Interviewer: The target is a bacterial GIY-YIG catalytic domain-containing protein: MIVKAIELRNKENLQKIKKVPGYYKWWAKRTELDIILTELNVKFDDVKSSIETKSGMFCIYVGIAVKESIRDRLNWHVNDKHTESSVKYGTLSTLRQSIASIVAHNQYDKEATDNFIDKLEVEYFFNDNPIKSTDAKNELTDIEKQLLQEHLRVLNIRDNNHPCAKEIKKELKRLRKISKNTAIA

The starting nanobody is: EVQLVESGGGLVQPGGSLTLSCAASGSISGFLSMAWYRQAPGKKRELVAGILAYGFTRYMDSVKGRFTISRDNAKNSVYLQMNSLRAEDTAVYYCTALAEIPTESRLVTYWGQGTLVTVSS

Predicted structure:
């Protein structure tokens, strides 16, 4: 299932998504991808063959829901609050941390982050018939490793060992550190 | 749909070797992961070994160093080389393969029918 991220601000739409484990992919148009790549000092032509493409969209981020559900994880990424506590202690959605750093250079800027996310699409896959709960965790963790190895996911940091990801992760981590400590009053 | 066909099971003496093979057929040409499970009579099914498309492997502790999993992505096949076999390795071995089904927004695990391995003197 692919949905526009802006639709998940509506609680009725969010409730249609099953509370089941699985994984998800975040898709961007070329315009939004270019904003990300420019801020990360990456040329599209250098990475275009490594980025997963579908119907003119580019996959920028992947994630799994193991103990929490797909519904809970998507709600977290779309609707999380940018509080002093969540920014300071790093409990803000990891996707939102990265986007805020790229588009606003300020992890307190919820509005700029929302505006960028609203232009994205989300694809998800339920894992509603796991072999066992322990095996299901390993299964989803293995799937995440596979997805990160197959293609460059420009916003993934943790467990992203794709050959093209090293310098991208370094720059993204730098921006996240700077944007966490903004002096904007 | 997808069918998994195991082969290579049989009777072997302790200390012997067997190679299990599993080939996937049907409309899906790529799998995120493939694995071998086993089940002895009266016991629960357990993961023996798994392998991802890019080559990462995992093994249950009791088979590490004795069993080797490998896969051929072009043939959609997975293999289990079993060496230094012991009586406790006696079980039905099942091949599995995990695929995305985009039209259903879900992951599906396909199971083979199983192949019997008996380790006895």
């Amino acid at each position: 299932m692919i949905v526009k991220a802006i639709e998940l601000r509506n609680k009725e739409n969010l409730q249609k998504i099953k509370k089941v484990p699985g994984y998800y992919k975040w898709w961007a148009k070329r315009t939004e991808l270019d904003i990300i790549l420019t801020e990360l000092n990456v040329k599209f032509d250098d990475v275009k063959s490594s980025i997963e493409t579908k119907s003119g969209m580019f996959c920028i981020y992947v994630g799994i829901a193991v103990k929490e559900s797909i519904r809970d994880r998507l709600n977290w990424h779309v609707n999380d609050k940018h509080t002093e506590s969540s920014v300071k202690y790093g409990t803000l959605s990891t996707l939102r941390q990265s986007i805020a750093s790229i588009v606003a250079h300020n992890q307190y800027d919820k509005e700029a982050t929302d505006n960028f996310i609203d232009k994205l699409e989300v694809e998800y896959f339920f894992n509603d018939n796991p072999i066992k709960s322990t095996d299901a965790k390993n299964e989803l963790t293995d799937i995440e490793k596979q997805l990160l190895q197959e293609h460059l996911r420009v916003l993934n940091i943790r467990d992203n060992n794709h050959p093209c990801a090293k310098e991208i992760k370094k720059e993204l981590k730098r921006l996240r550190k700077i944007s966490k400590n903004t002096a904007i009053a | 749909e997808v069918q998994l066909v195991e082969s290579g099971g049989g009777l072997v003496q302790p200390g012997g070797s067997l190679t299990l093979s599993c080939a996937a057929s049907g409309s899906i040409s790529g799998f995120l992961s493939m694995a071998w499970y086993r089940q002895a009579p009266g016991k629960k099914r357990e993961l023996v070994a798994g392998i991802l498309a890019y080559g990462f492997t995992r093994y249950m502790d009791s088979v590490k160093g004795r069993f080797t999993i490998s896969r051929d992505n072009a043939k959609n096949s997975v293999y289990l080389q079993m060496n230094s076999l012991r009586a406790e390795d006696t079980a039905v071995y099942y091949c599995t393969a995990l695929a995305e089904i985009p039209t259903e927004s879900r992951l599906v695990t396909y199971w083979g029918q199983g192949t019997l391995v008996t380790v006895s003197s």

Designer: All structures and binding changes here are computed predictions, not measurements.

Interviewer: Will the target be bound less tightly after Leu98Tyr in the binder's CDR3?

Designer: Yes, less tightly, the prediction says. Leu98 rests against the target's helical Glu139 and Ile143, and with tyrosine no reliable binding pose emerges. The larger ring may not fit there. The starting design remains our template, the one each step builds on.

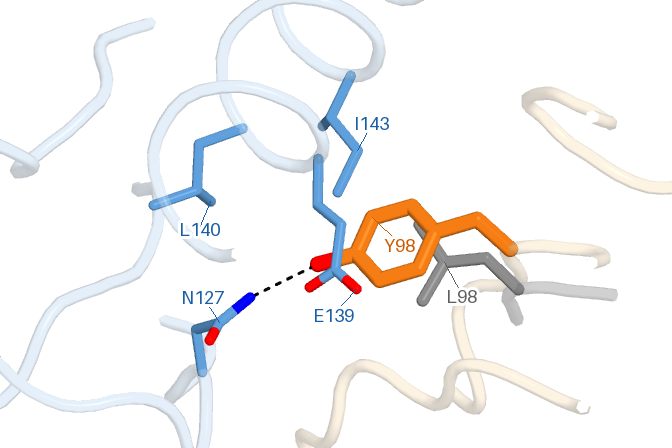
Leu98Tyr, with the old side chain gray, the new one orange, and target residues including Glu139 and Ile143 blue. Throughout, dashed lines are the polar contacts of just the one model drawn; the text goes by what most predictions agree on, which may be fewer bonds.

Interviewer: With Leu32Asn, Arg106Asn and Leu107Phe, is binding tightened or loosened?

Designer: Loosened, as modelled. In the template, CDR1's Leu32 touches target Ile143, while in CDR3, Arg106 forms a salt bridge with target Asp128 and Leu107 lies against target Tyr23 and Asn127. The variant cannot be placed confidently, and no single mutation can be blamed.

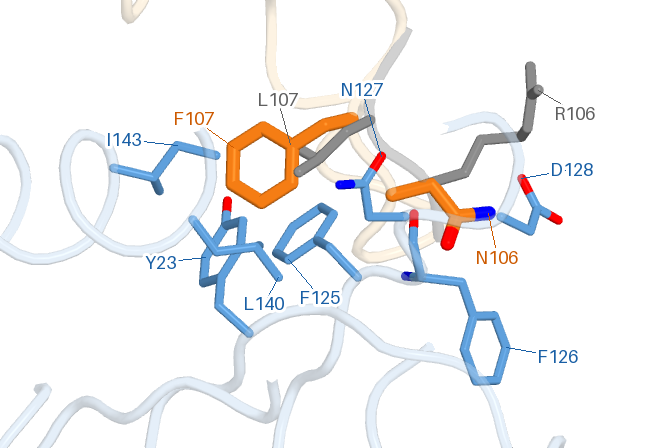
Leu107Phe and Arg106Asn, overlaid on the template's pose near target Tyr23, Asn127 and Asp128.

Interviewer: What is expected of Ile101Gly in CDR3?

Designer: Likely weaker binding, with no dependable pose. Ile101 only grazes target Phe125, so its contacts hardly explain this. Glycine may make the loop too flexible.

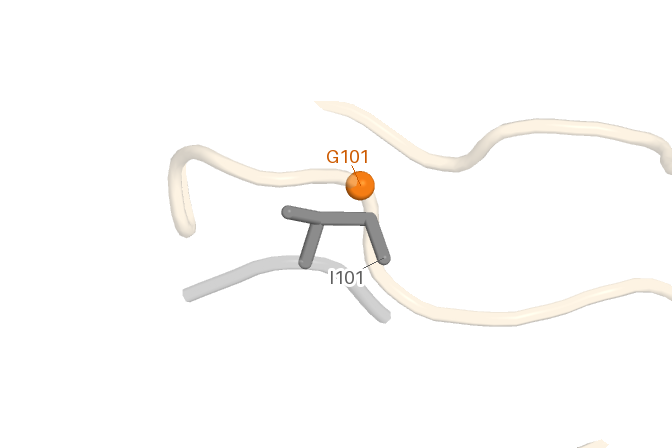
Ile101Gly, overlaid on the template's pose, with no target residue near enough to draw.

Interviewer: Will Arg106Leu on its own weaken binding?

Designer: Yes, that is the prediction. Leucine cannot make arginine's salt bridge to Asp128 in a target loop, and no convincing complex emerges, which suggests the charge pair matters.

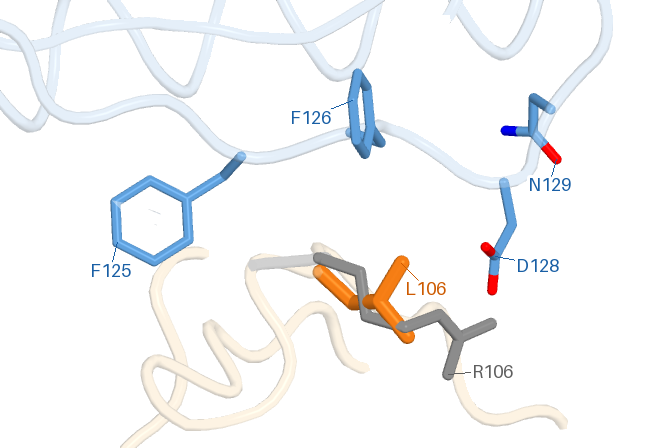
Arg106Leu beside target Phe126 and Asp128.

Interviewer: Does Arg58Gly in CDR2 tighten or loosen the hold?

Designer: Seemingly neither, as computed, so the template stays. Arg58 touches target Asn138 and pairs with Asp142, but also sits near the target's positive Lys145. Glycine makes no steady contact, while binder Ser105 and Arg106 gain packing against target Phe126. These losses and gains may cancel.

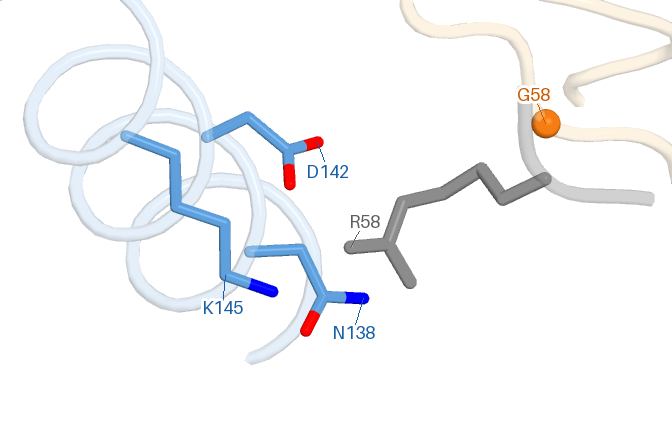
Arg58Gly beside target Asn138, Asp142 and Lys145.

Interviewer: How should Leu32Gly, Leu52Lys and Arg58Lys together compare with the template?

Designer: Predicted binding is impaired, and the pose is uncertain. Two leucines facing a target helix are gone: Leu32 against its Ile143, and CDR2's Leu52 against its Aspartate at position 142. Losing that packing is a plausible cause, though the mutations come together.

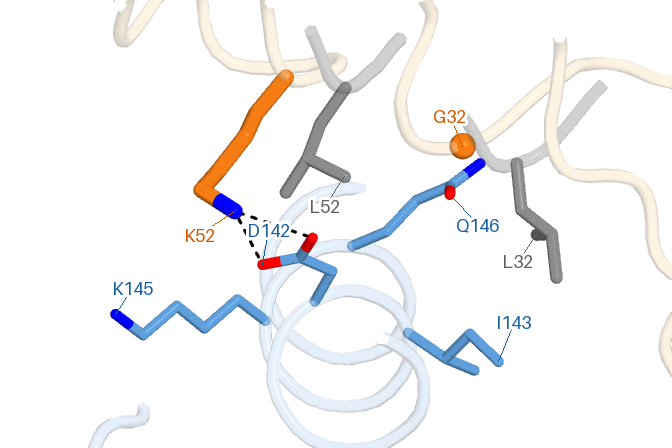
Leu52Lys and Leu32Gly beside target Asp142, Ile143 and Gln146.

Interviewer: Will the target be held less tightly with Arg58Lys alone?

Designer: No, about equally tightly in the prediction, and the template keeps arginine. Lysine preserves the salt bridge to target Asp142 but loses the Asn138 contact, while binder Thr109 picks up target Ile131. That points toward the leucine mutations as the previous step's problem.

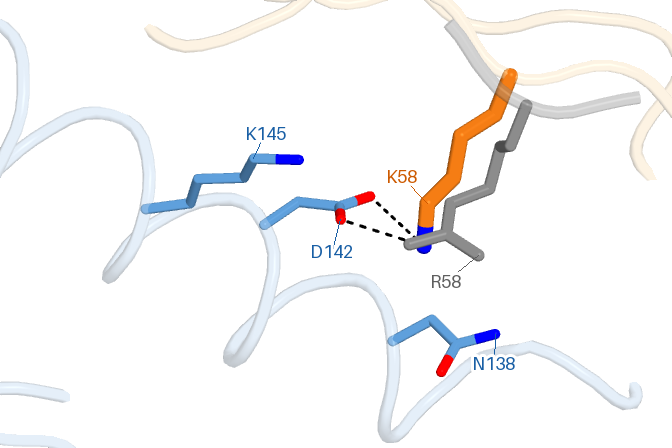
Arg58Lys beside target Asn138, Asp142 and Lys145.

Interviewer: With Leu32Glu, Tyr54Asn and Leu107Ile, is binding tighter or looser?

Designer: Looser, by the look of the prediction, with no trustworthy pose. Glutamate would bring a charge to the target's nonpolar Ile143, asparagine removes the CDR2 ring lying on target Gln146 and Gln149, and isoleucine reshapes the side chain facing target Tyr23. Any of them could contribute.

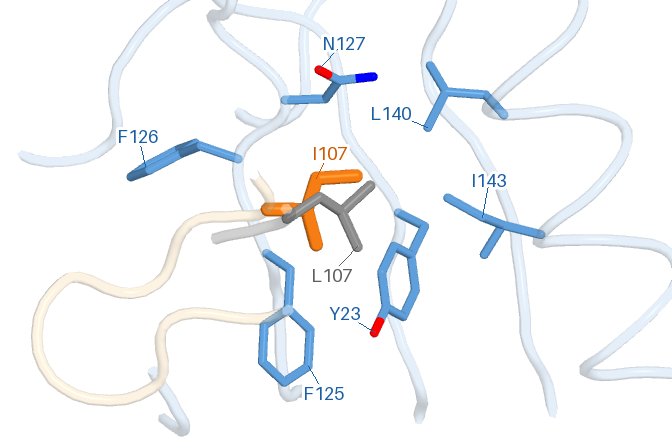
Leu107Ile beside target Tyr23, Phe126 and Asn127.

Interviewer: What is the expected outcome of Arg58His, Leu98Ala and Ile101Trp?

Designer: Likely poorer binding than the template's. Histidine is unlikely to keep the salt bridge to target Asp142, alanine offers target Ile143 less surface, and tryptophan adds bulk near target Phe125. Without a reliable pose, the cause stays open.

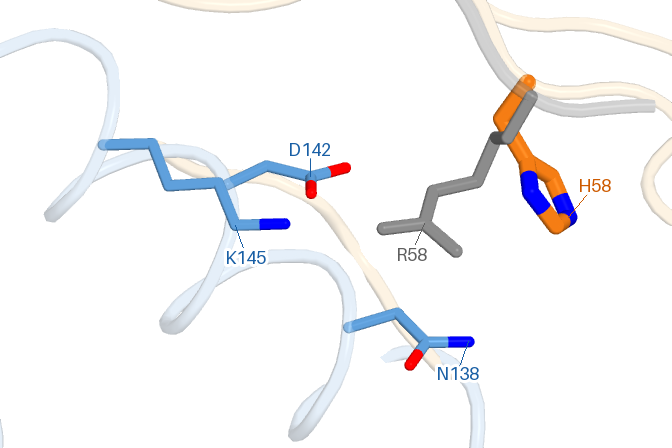
Arg58His, overlaid on the template's pose near target Asn138, Asp142 and Lys145.

Interviewer: Will Ser105Arg in CDR3 make binding less tight?

Designer: Yes, as modelled. Ser105 nestles against target Met1 and hydrogen-bonds to its backbone, while also pairing backbone to backbone with target Phe126. The arginine variant finds no clear placement, perhaps because this spot is too snug for a long side chain.

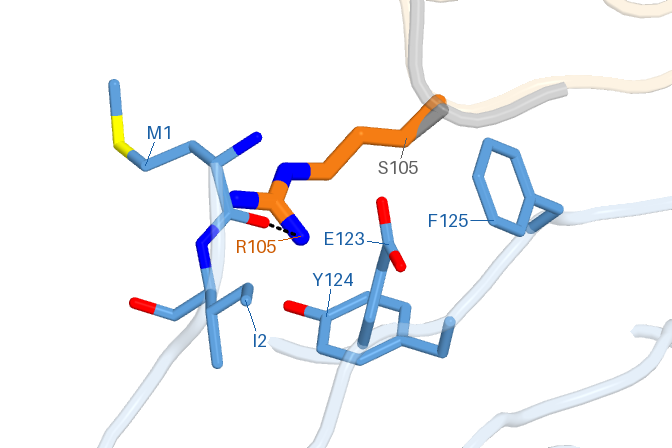
Ser105Arg beside target Met1, Glu123 and Tyr124.

Interviewer: Does Glu100Pro, also in CDR3, tighten or loosen binding?

Designer: It tightens predicted binding greatly, and this becomes the template. Glutamate hydrogen-bonds to target Tyr23, pairs with Lys25 and leans on Tyr23 and Phe125. Proline keeps only the Phe125 contact, while binder Arg106 and Thr109 gain packing on target Phe126 and Ile131, respectively. Proline restricts the backbone, so it may hold the loop in a shape worth more than the lost polar bonds.

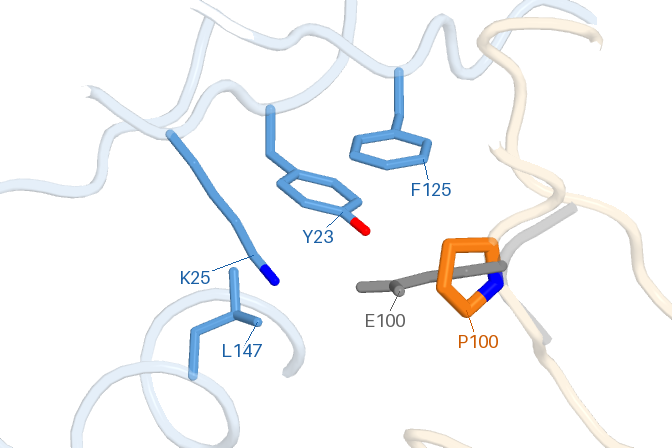
Glu100Pro beside target Tyr23, Lys25 and Phe125.

Interviewer: How is Tyr54Val expected to compare with that template?

Designer: Likely improved, and it is carried forward. In that template, Tyr54 lies against target Lys145, Gln146 and Gln149. Valine trades Lys145 for target Glu150 and keeps the backbone hydrogen bond to Gln146, although the binder's framework Leu47 stops packing against target Asp135. A compact side chain may sit better on this helix.

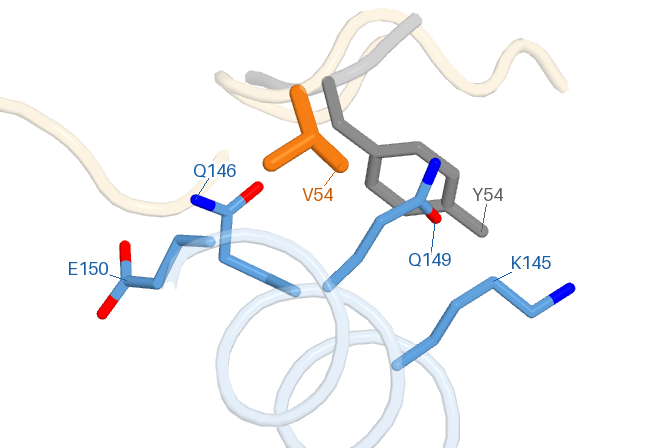
Tyr54Val beside target Gln146, Gln149 and Glu150.

Interviewer: Will the target be bound less tightly after Pro100Val?

Designer: Yes, the prediction is weaker binding, so proline stays. Valine touches target Tyr23 as well as Phe125. Further along the loop, however, binder Pro102 loses its backbone bond to target Met1 and its contact with Phe125, and binder Ser105 comes away from target Tyr124. That fits the idea that Pro100 organizes its neighbours.

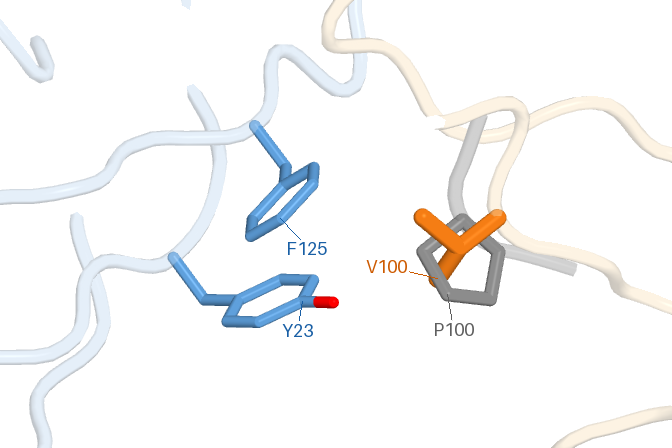
Pro100Val beside target Tyr23 and Phe125.

Interviewer: With Ser33Arg, Phe56Thr and Leu98Ala, is binding tightened or loosened?

Designer: Tightened, as computed, and all three join the template. In CDR1, Ser33 has no steady partner, whereas arginine forms salt bridges with target Glu139 and Asp142 and lies against Ile143. In CDR2, Thr56 replaces phenylalanine's contact with target Lys145 by a hydrogen bond to Gln149. Ala98 only brushes target Ile143, where leucine packs. Binder Tyr37 also gains contact with target Asp135, and binder Thr109 hydrogen-bonds to target Glu139. Arginine suits this acidic patch, and alanine may leave it room, but their contributions are not separated.

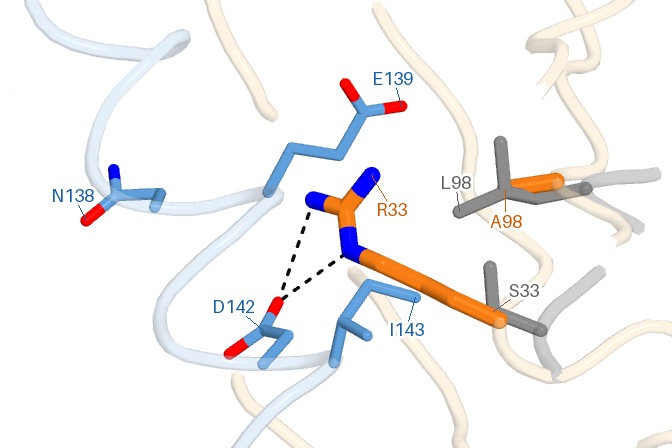
Ser33Arg and Leu98Ala beside target Glu139, Asp142 and Ile143.

Interviewer: What is expected of Leu52Gln, Val54Ile and Leu107Ile?

Designer: Likely impaired binding, so the template stands. Gln52 gains a hydrogen bond to target Gln146 but gives up leucine's packing there and on Lys145. Ile54 loses target Glu150 and the backbone bond to Gln146, while Ile107 keeps leucine's contacts. Binder Leu32 also loses target Gln146, and binder Arg33 loses target Asp142. The losses cluster on the helix, which suggests the trouble lies in CDR2.

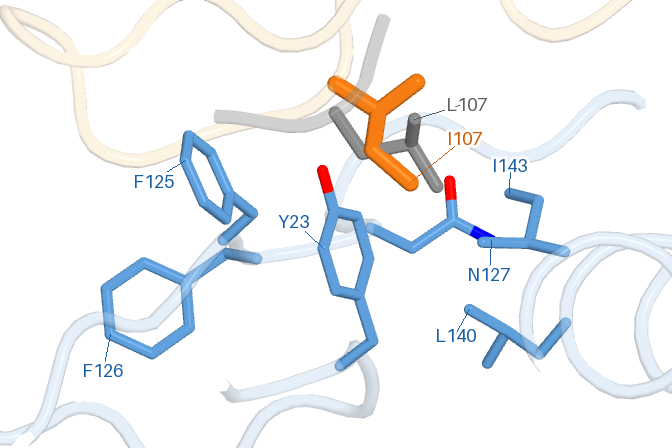
Leu107Ile with target Tyr23, Phe126 and Asn127 nearby.

Interviewer: Which design comes out best overall?

Designer: The one carrying Ser33Arg, Tyr54Val, Phe56Thr, Leu98Ala and Glu100Pro. It has a confidently modelled interface and is predicted to bind far better than the start: EVQLVESGGGLVQPGGSLTLSCAASGSISGFLRMAWYRQAPGKKRELVAGILAVGTTRYMDSVKGRFTISRDNAKNSVYLQMNSLRAEDTAVYYCTAAAPIPTESRLVTYWGQGTLVTVSS

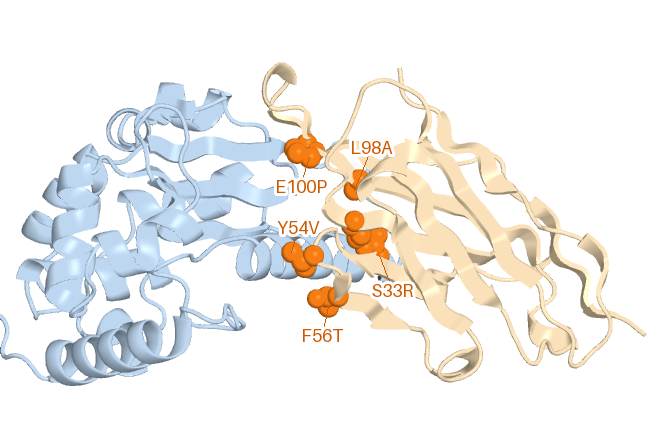
The final complex, with the target pale blue, the binder pale orange, and side chains that differ from the start as orange spheres.

Interviewer: So what does this target want from a binder?

Designer: The predictions favor two gripping surfaces. Against the target's strand and loop around Phe125, they favor proline at binder position 100, a small polar Ser105, a positive Arg106 for target Asp128, and a nonpolar Leu107. Binder residues 105 and 107 both pair with the backbone of target Phe126.

Along the target helix from Glu139 to Glu150, they favor aliphatic packing from binder Leu32, Leu52 and Val54, plus the combination of positive Arg33, hydrogen-bonding Thr56 and small Ala98. The binder's aromatic framework residues Tyr37 and Trp111 cover target Ile131, while its position 58 tolerates glycine or lysine.

In the binder, the predictions argue against tyrosine at 98, glutamate or valine at 100, glycine at 101, arginine at 105 and leucine at 106. Replacing Leu32 or Leu52 with something polar also looks unfavorable, though that evidence comes only from combined mutations.